# Tuning a nanobody against a PadR family regulator

The target, a bacterial PadR family transcriptional regulator: MGDAPLSTPVFQILLSLADADLHGYAIIQDVAARTDGDVRLTASTLYAAVKRLLDADWIEELAPRERPPDDDARRRYYRLTPSGRRAVRTEARRLERLTAMARAKRVLPPLRPGDT

The starting nanobody: QVQLVESGGGSVQAGGSLRLSCAASGRDSSDYHMAWFRQAPGKERENVAVILPSGAVTYYAESVKGRFTISRDNAKNTVYLQMNSLKPEDTAVYYCAAIPPGQGRYLGYWEPEYWGQGTQVTVSS

This is the structural model for those sequences.
Amino acid sequence: MGDAPLSTPVFQILLSLADADLHGYAIIQDVAARTDGDVRLTASTLYAAVKRLLDADWIEELAPRERPPDDDARRRYYRLTPSGRRAVRTEARRLERLTAMARAKRVLPPLRPGDT
Amino acid sequence: QVQLVESGGGSVQAGGSLRLSCAASGRDSSDYHMAWFRQAPGKERENVAVILPSGAVTYYAESVKGRFTISRDNAKNTVYLQMNSLKPEDTAVYYCAAIPPGQGRYLGYWEPEYWGQGTQVTVSS
Repeated sequence: MGDAPLSTPVFQILLSLADADLHGYAIIQDVAARTDGDVRLTASTLYAAVKRLLDADWIEELAPRERPPDDDARRRYYRLTPSGRRAVRTEARRLERLTAMARAKRVLPPLRPGDT
Repeated sequence: QVQLVESGGGSVQAGGSLRLSCAASGRDSSDYHMAWFRQAPGKERENVAVILPSGAVTYYAESVKGRFTISRDNAKNTVYLQMNSLKPEDTAVYYCAAIPPGQGRYLGYWEPEYWGQGTQVTVSS
């Protein structure tokens, strides 16, 4: 992973997990809803990314005793680790700088007073 | 500060339906997980349902699964609880609650930051 920008699937998965511990299908649903359908992860794309994120220690799988009590016991849940939280924060800061550059070049309109 | 105001409570016969509403106001209220809790006389307050900010992900208590539906309309800053097939055991004060985002590794524990005043639901046999 290094210092390269995160892929769209990776960034969106980590962002969903910043809100709550989720199972894979819930992540797919949350990403699609948050992006108004612009990002629709397939199951294969999701689980390939989850495998890499587990290997990188950016997410971890919840033990069975940690899962929500009224859910399907067979579902695997994931949560953001401290390393994963730092990774999504670093990417969010990178994007914030890019939008600031777009405003400086008048690609985006200036911020209104009080928008900081 | 998020302020929450419930409405839609009342009395209904068993088998009936009610729809509760919760109007949210305040800074960034659409960024919160929204939830319904209930408290029956002499019992502890219990979680009924939770909905994530996107509106796409929900959780339900086993006792209401299949009968109750939580939803939200972020444009109106309102969360709903559609309660169908009501039973006398559903009689309680129902509370709307707001749960902050980013609870870390223990987000499975729903601990609200803000609560509404509650609305009474009474289901008679």

The site was rich in acidic residues, spanning target D19 to L22, a helix bearing A26, Q29 and D30, and a loop around D70. The binder's CDR2 lay against the helix, while its CDR1 reached D19 and its framework reached D70. Numbering is sequential along each chain. All structures and binding effects described here were computed, not measured.

Each trial modified the baseline, the best design up to that point.

## CDR2 and the target helix

Trial 1 made V57Q/Y59N. Binder V57 had rested on target A26 and D30, and Y59 had hydrogen-bonded to the backbone of target D21. Predicted binding afterward was far weaker. No reliable pose emerged, perhaps because glutamine suited the helix surface poorly or asparagine lacked tyrosine's reach.

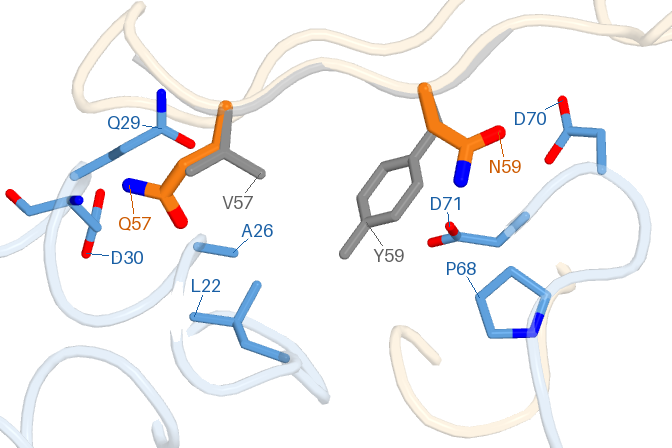
V57Q/Y59N overlaid on the earlier pose near target L22, A26 and D30, with old side chains gray, new ones orange and target residues blue. The close-ups each come from a single predicted structure, whose polar contacts are dashed; a bond that most other predictions lack is treated as absent in the text.

Trial 2, L52V, shortened a leucine that grazed target A20, L22 and D30. The model expected diminished binding. Valine brushed only D30, and binder V57 lost its packing there, suggesting that leucine's length helped seat the loop.

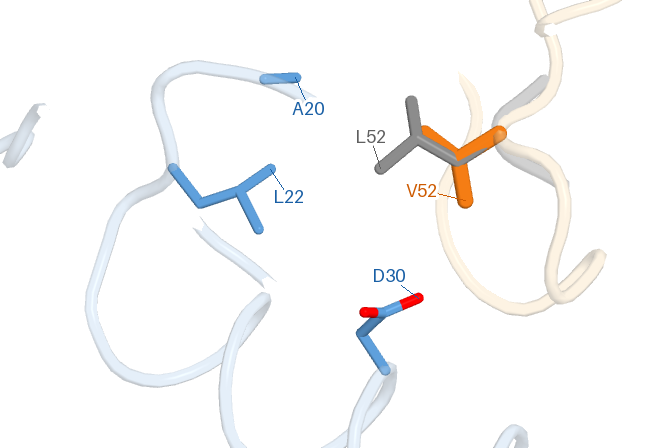
L52V beside target A20, L22 and D30.

## CDR3 and CDR2 across the site

Trial 3, P101K, replaced a CDR3 proline in light contact with target D19. The computed call was a large loss. The model could not place the binder with confidence. Proline's rigidity probably mattered more than a positive charge near the aspartate.

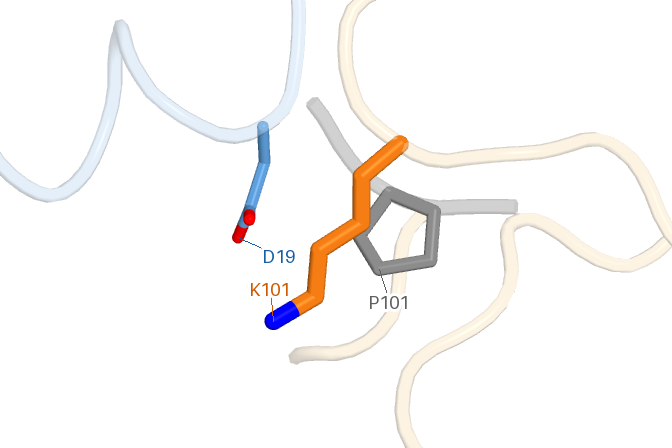
P101K beside target D19.

Trial 4, V57E/L107F, changed the valine on target A26 and D30 and a leucine with no stable contact. This variant was predicted to bind far more weakly than the baseline. It found no convincing pose. Repulsion between E57 and target D30 was plausible, although neither mutation was tested alone.

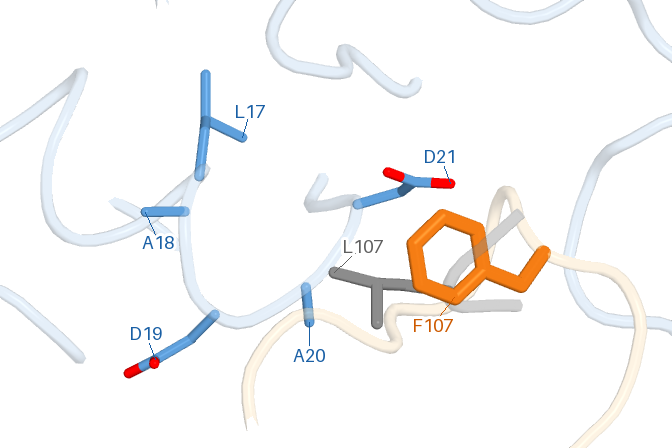
L107F overlaid on the earlier pose near target L17 to D21.

Trial 5, S54A/L107Y, changed the same leucine and a serine hydrogen-bonded to target D30. In the model, the pair boosted binding, and it entered the baseline. A54 settled against target A33 and R34, and Y107 against target P68. Either could have helped: a methyl group fits closely against a helix, and aromatic rings stack well on proline.

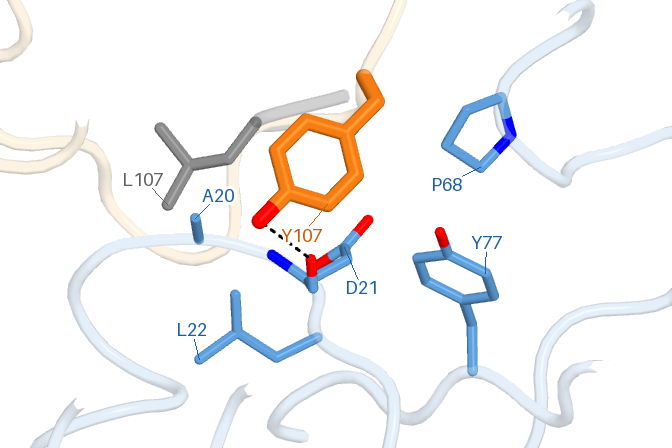
L107Y near target D21, L22 and P68, with the old binder overlaid on the new pose.

## CDR3 and CDR1 around target D19 and E66

Trial 6 made G102H/Q103V/Y107M. G102 had shared a backbone hydrogen bond with target D19, Q103 had grazed target A18, and Y107 had covered target P68. Modelled binding was weaker. H102 only brushed target A18, D19 and R85, V103 had no lasting partner, and M107 lay on target E66. Losing glycine's backbone bond may have contributed.

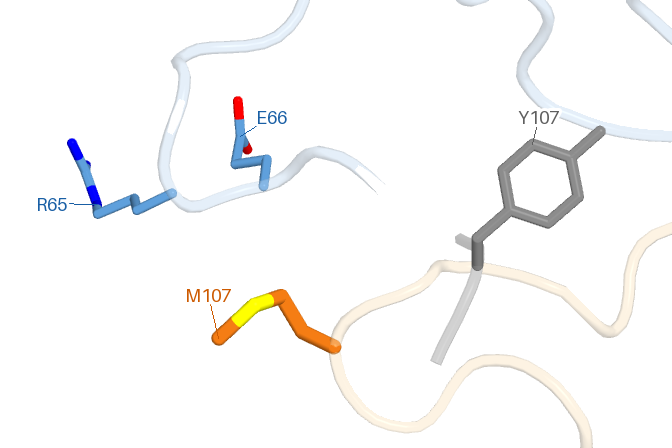
Y107M near target R65 and E66, with the old binder overlaid on the new pose.

Trial 7, P101Y/Y107I, replaced the proline grazing target D19 and the tyrosine on target P68. The model expected greatly diminished binding. Y101 pressed against D19, but I107 only skimmed target D21 and P68, and binder Y106 left target L62. Removing proline may again have disturbed the loop.

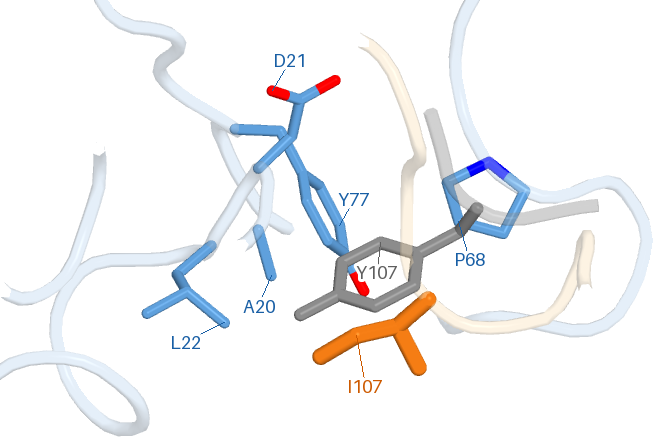
Y107I near target D21, L22 and P68.

Trial 8 made Q103I/Y106W. Q103 had grazed target A18, while Y106 had rested on target L62 and E66 and hydrogen-bonded to the E66 backbone. The predicted call was essentially no change, so the baseline stayed. I103 met target R85 and W106 met target D21, while binder P101 and Y107 gained packing. The new contacts apparently just offset the old.

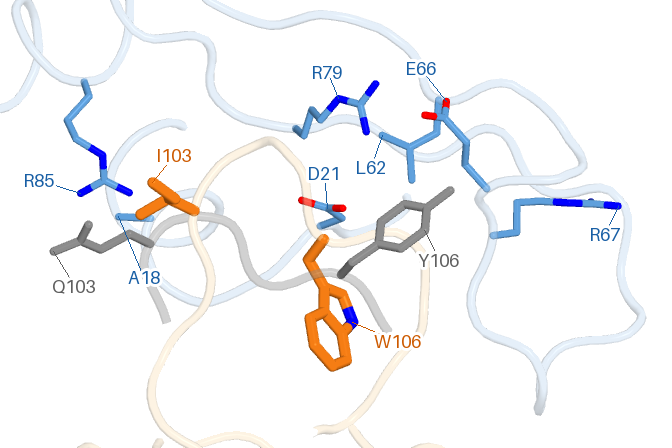
Q103I/Y106W near target A18, D21, L62, E66 and R85.

Trial 9 made H33L/R105Q/Y106R. H33 had leaned on target D19 and bonded to its backbone, R105 had skimmed target D19 to D21, and Y106 had held target L62 and E66. The variant was a stronger predicted binder and became the baseline.

Q105 rested on target A20 and formed a backbone-to-backbone hydrogen bond with target D21. R106 formed a salt bridge with D21 and lay against target E66, though close to the positive target R79. These gains seemingly outweighed L33's lighter contact and the loss of binder K65's bond to target D70, but no mutation could be credited alone.

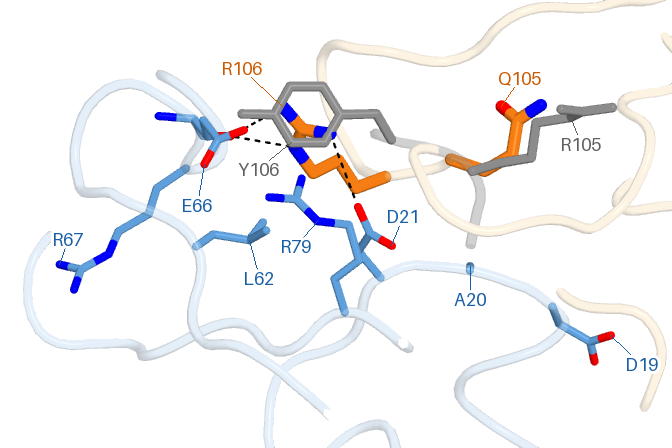
R105Q/Y106R near target A20, D21, E66 and R79.

Trial 10, Y107Q, removed the ring now lying on target P68 and P69. This basically left computed binding as it was, and tyrosine was retained. The pose shifted: Q107 brushed target R65 and E66, while binder Y59 gained target Y77 and Q105 rearranged its hold on target D21. The shift may have compensated for the missing ring.

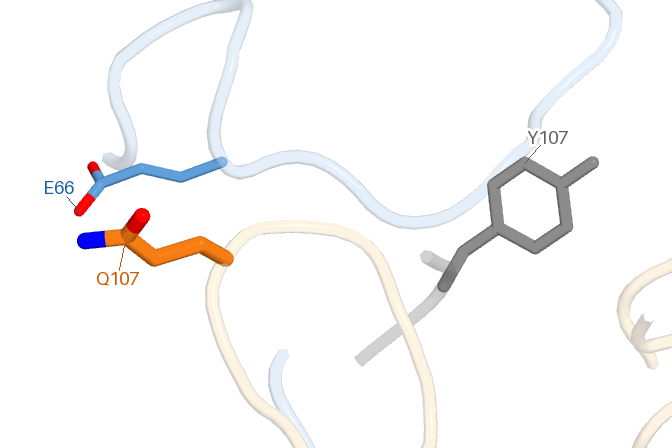
Y107Q near target E66, with the old binder overlaid on the new pose.

## The contacts along target A18 to L22

Trial 11 made P101M/G104I/Q105R. P101 had rested on target D19 and Q105 on target A20, and the backbones of G104 and Q105 had bonded to target D21. Predicted binding was far weaker. The pose moved and both bonds disappeared. M101 still contacted D19, binder K65 gained a salt bridge with target D71, and Y107 left target P69. The new bridge evidently could not offset the disruption in CDR3.

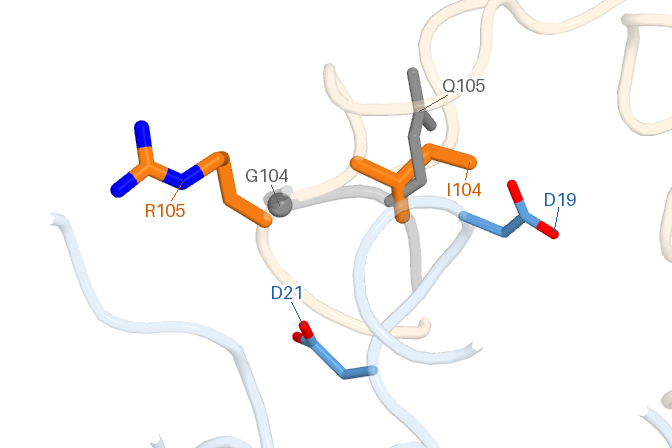
G104I/Q105R near target D19 and D21, with the old binder overlaid on the new pose.

Trial 12, G104I/Q105R, changed the same two partners of target D21 but kept P101. The model expected diminished binding. I104 merely grazed target R85, and R105 target D21 and R79. A branched residue may have prevented the backbone shape that glycine allowed. The smaller loss than in trial 11 suggested that P101M had carried its own cost.

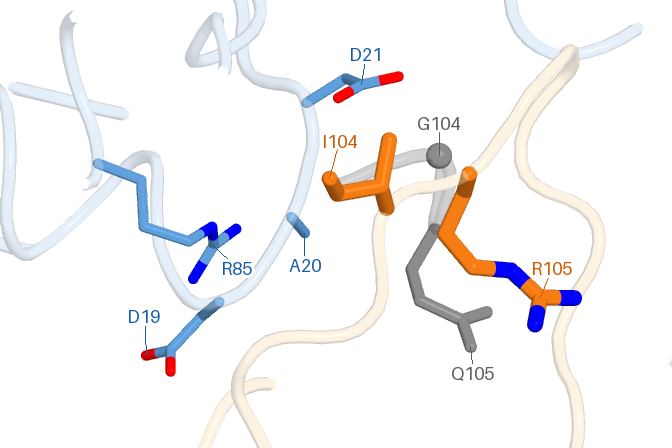
G104I/Q105R near target D19, A20, D21 and R85.

Trial 13 made L33E/L52M/G102L. L33 had brushed target D19 and A20, L52 had sat on target L22, and G102 had shared backbone bonds with target A18 and D19. The computed call was a large loss. No dependable pose remained. An acid beside D19 or added bulk at 102 might have been responsible, though L52M could not be excluded.

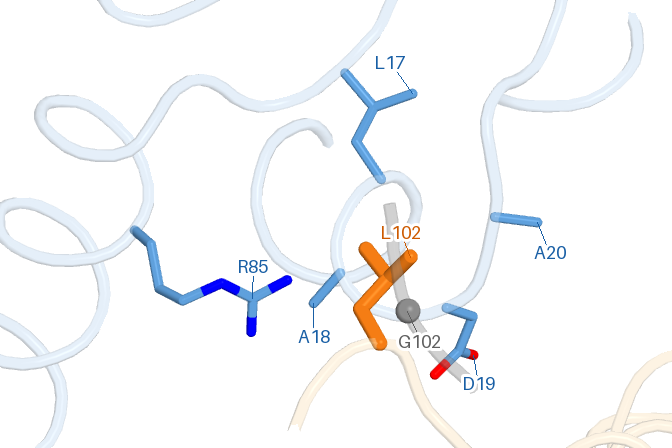
G102L overlaid on the earlier pose near target A18, D19 and R85.

Trial 14, P101N/R106N, replaced the proline on target D19 and the arginine spanning target D21 and E66. The pair reduced modelled binding. N101 only skimmed D19, and N106 touched D21 without the salt bridge or the E66 contact. Lost rigidity and lost charge pairing were both plausible causes.

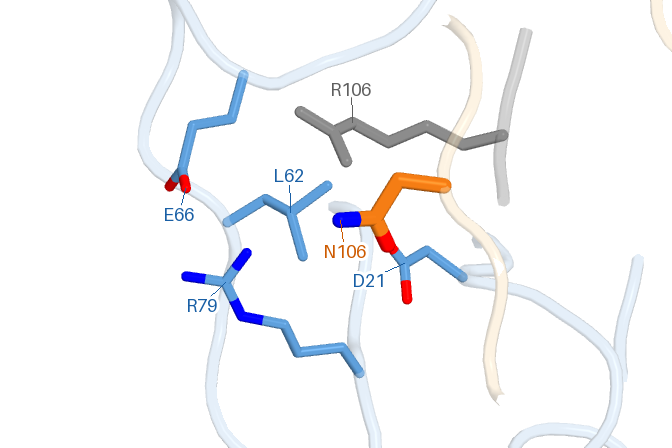
R106N near target D21, L62, E66 and R79.

## The flank of CDR3 and the base of CDR2

Trial 15 made Q103N/Y109R. Q103 had lightly touched target residues including A18 and R85, while Y109 had no regular partner. The variant was predicted to bind much like the baseline and was not kept. Neither new residue held a contact, suggesting that these side chains contributed little.

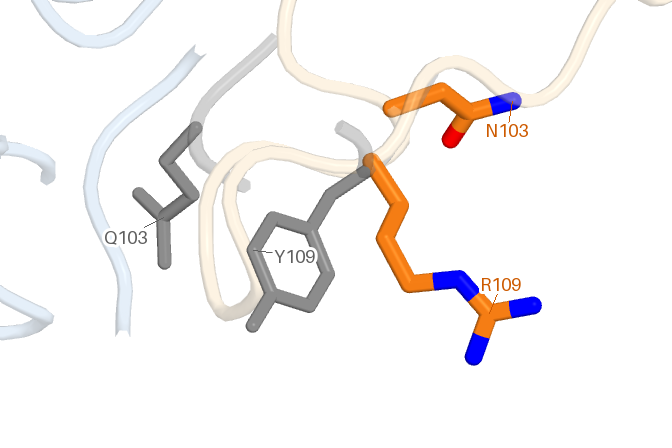
Q103N/Y109R, with the old binder overlaid on the new pose and no target residue close enough to draw.

Trial 16, L52D, changed the leucine against target L22. Predicted binding was far weaker. No trustworthy pose was found. Aspartate probably sacrificed a hydrophobic contact while bringing negative charge near target D30.

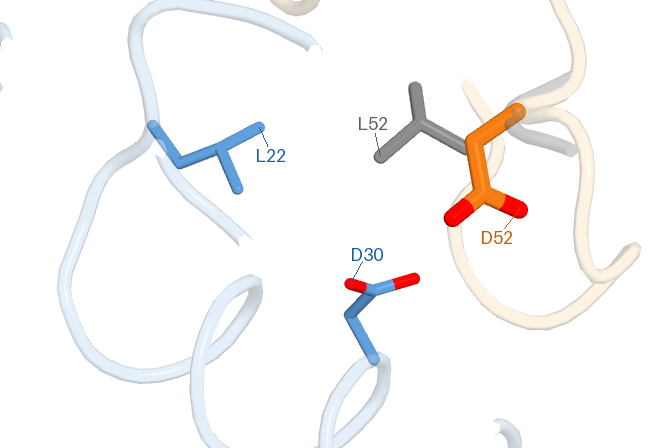
L52D overlaid on the earlier pose near target L22 and D30.

Trial 17, E111K, reversed the charge of a residue with no stable target contact. The model expected improved binding, and the mutation was kept. Lysine made no lasting contact either, so contacts did not explain the gain. Longer-range attraction to the acidic site was one possibility.

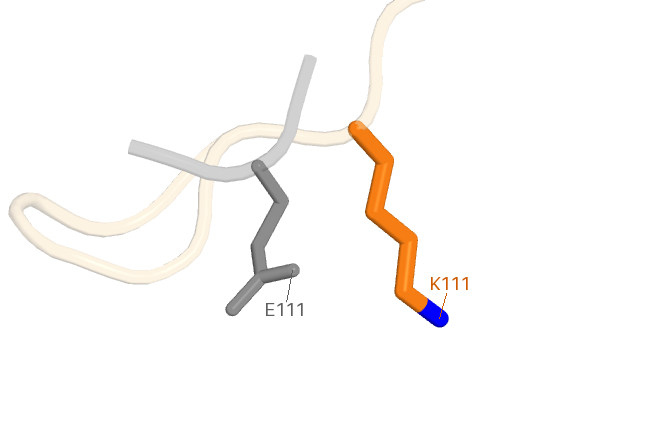
E111K, with no target residue close enough to draw.

## The whole interface

The best design carried H33L/S54A/R105Q/Y106R/L107Y/E111K and was predicted to bind far better than the start.

Its sequence: QVQLVESGGGSVQAGGSLRLSCAASGRDSSDYLMAWFRQAPGKERENVAVILPAGAVTYYAESVKGRFTISRDNAKNTVYLQMNSLKPEDTAVYYCAAIPPGQGQRYGYWKPEYWGQGTQVTVSS

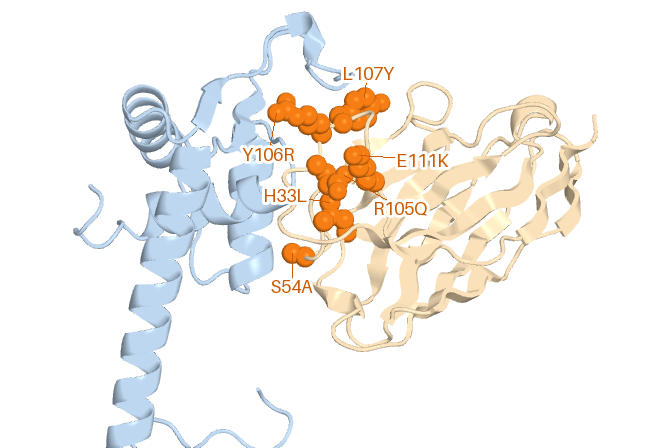
The final complex, with the target pale blue, the binder pale orange and the mutated side chains as orange spheres.

The predictions favored a largely nonpolar CDR2: L52 on target L22, A54 on target A33 and R34, and V57 on target A26 and D30, with Y59 reaching the target D21 backbone. In CDR3, they favored keeping P101, G102 and G104, in a loop whose backbone bonded to target A18, D19 and D21.

Q105 and R106, the latter finally salt-bridged to target E66, were favored as a group with L33. Position 107 accepted tyrosine on the target's prolines or glutamine in a shifted pose, and position 111 preferred lysine to glutamate.

The predictions argued against shortening L52, making it acidic or replacing P101. Less certainly, since those mutations came in combinations, they also disfavored acids at binder positions 33 and 57 and bulky replacements for G102 and G104.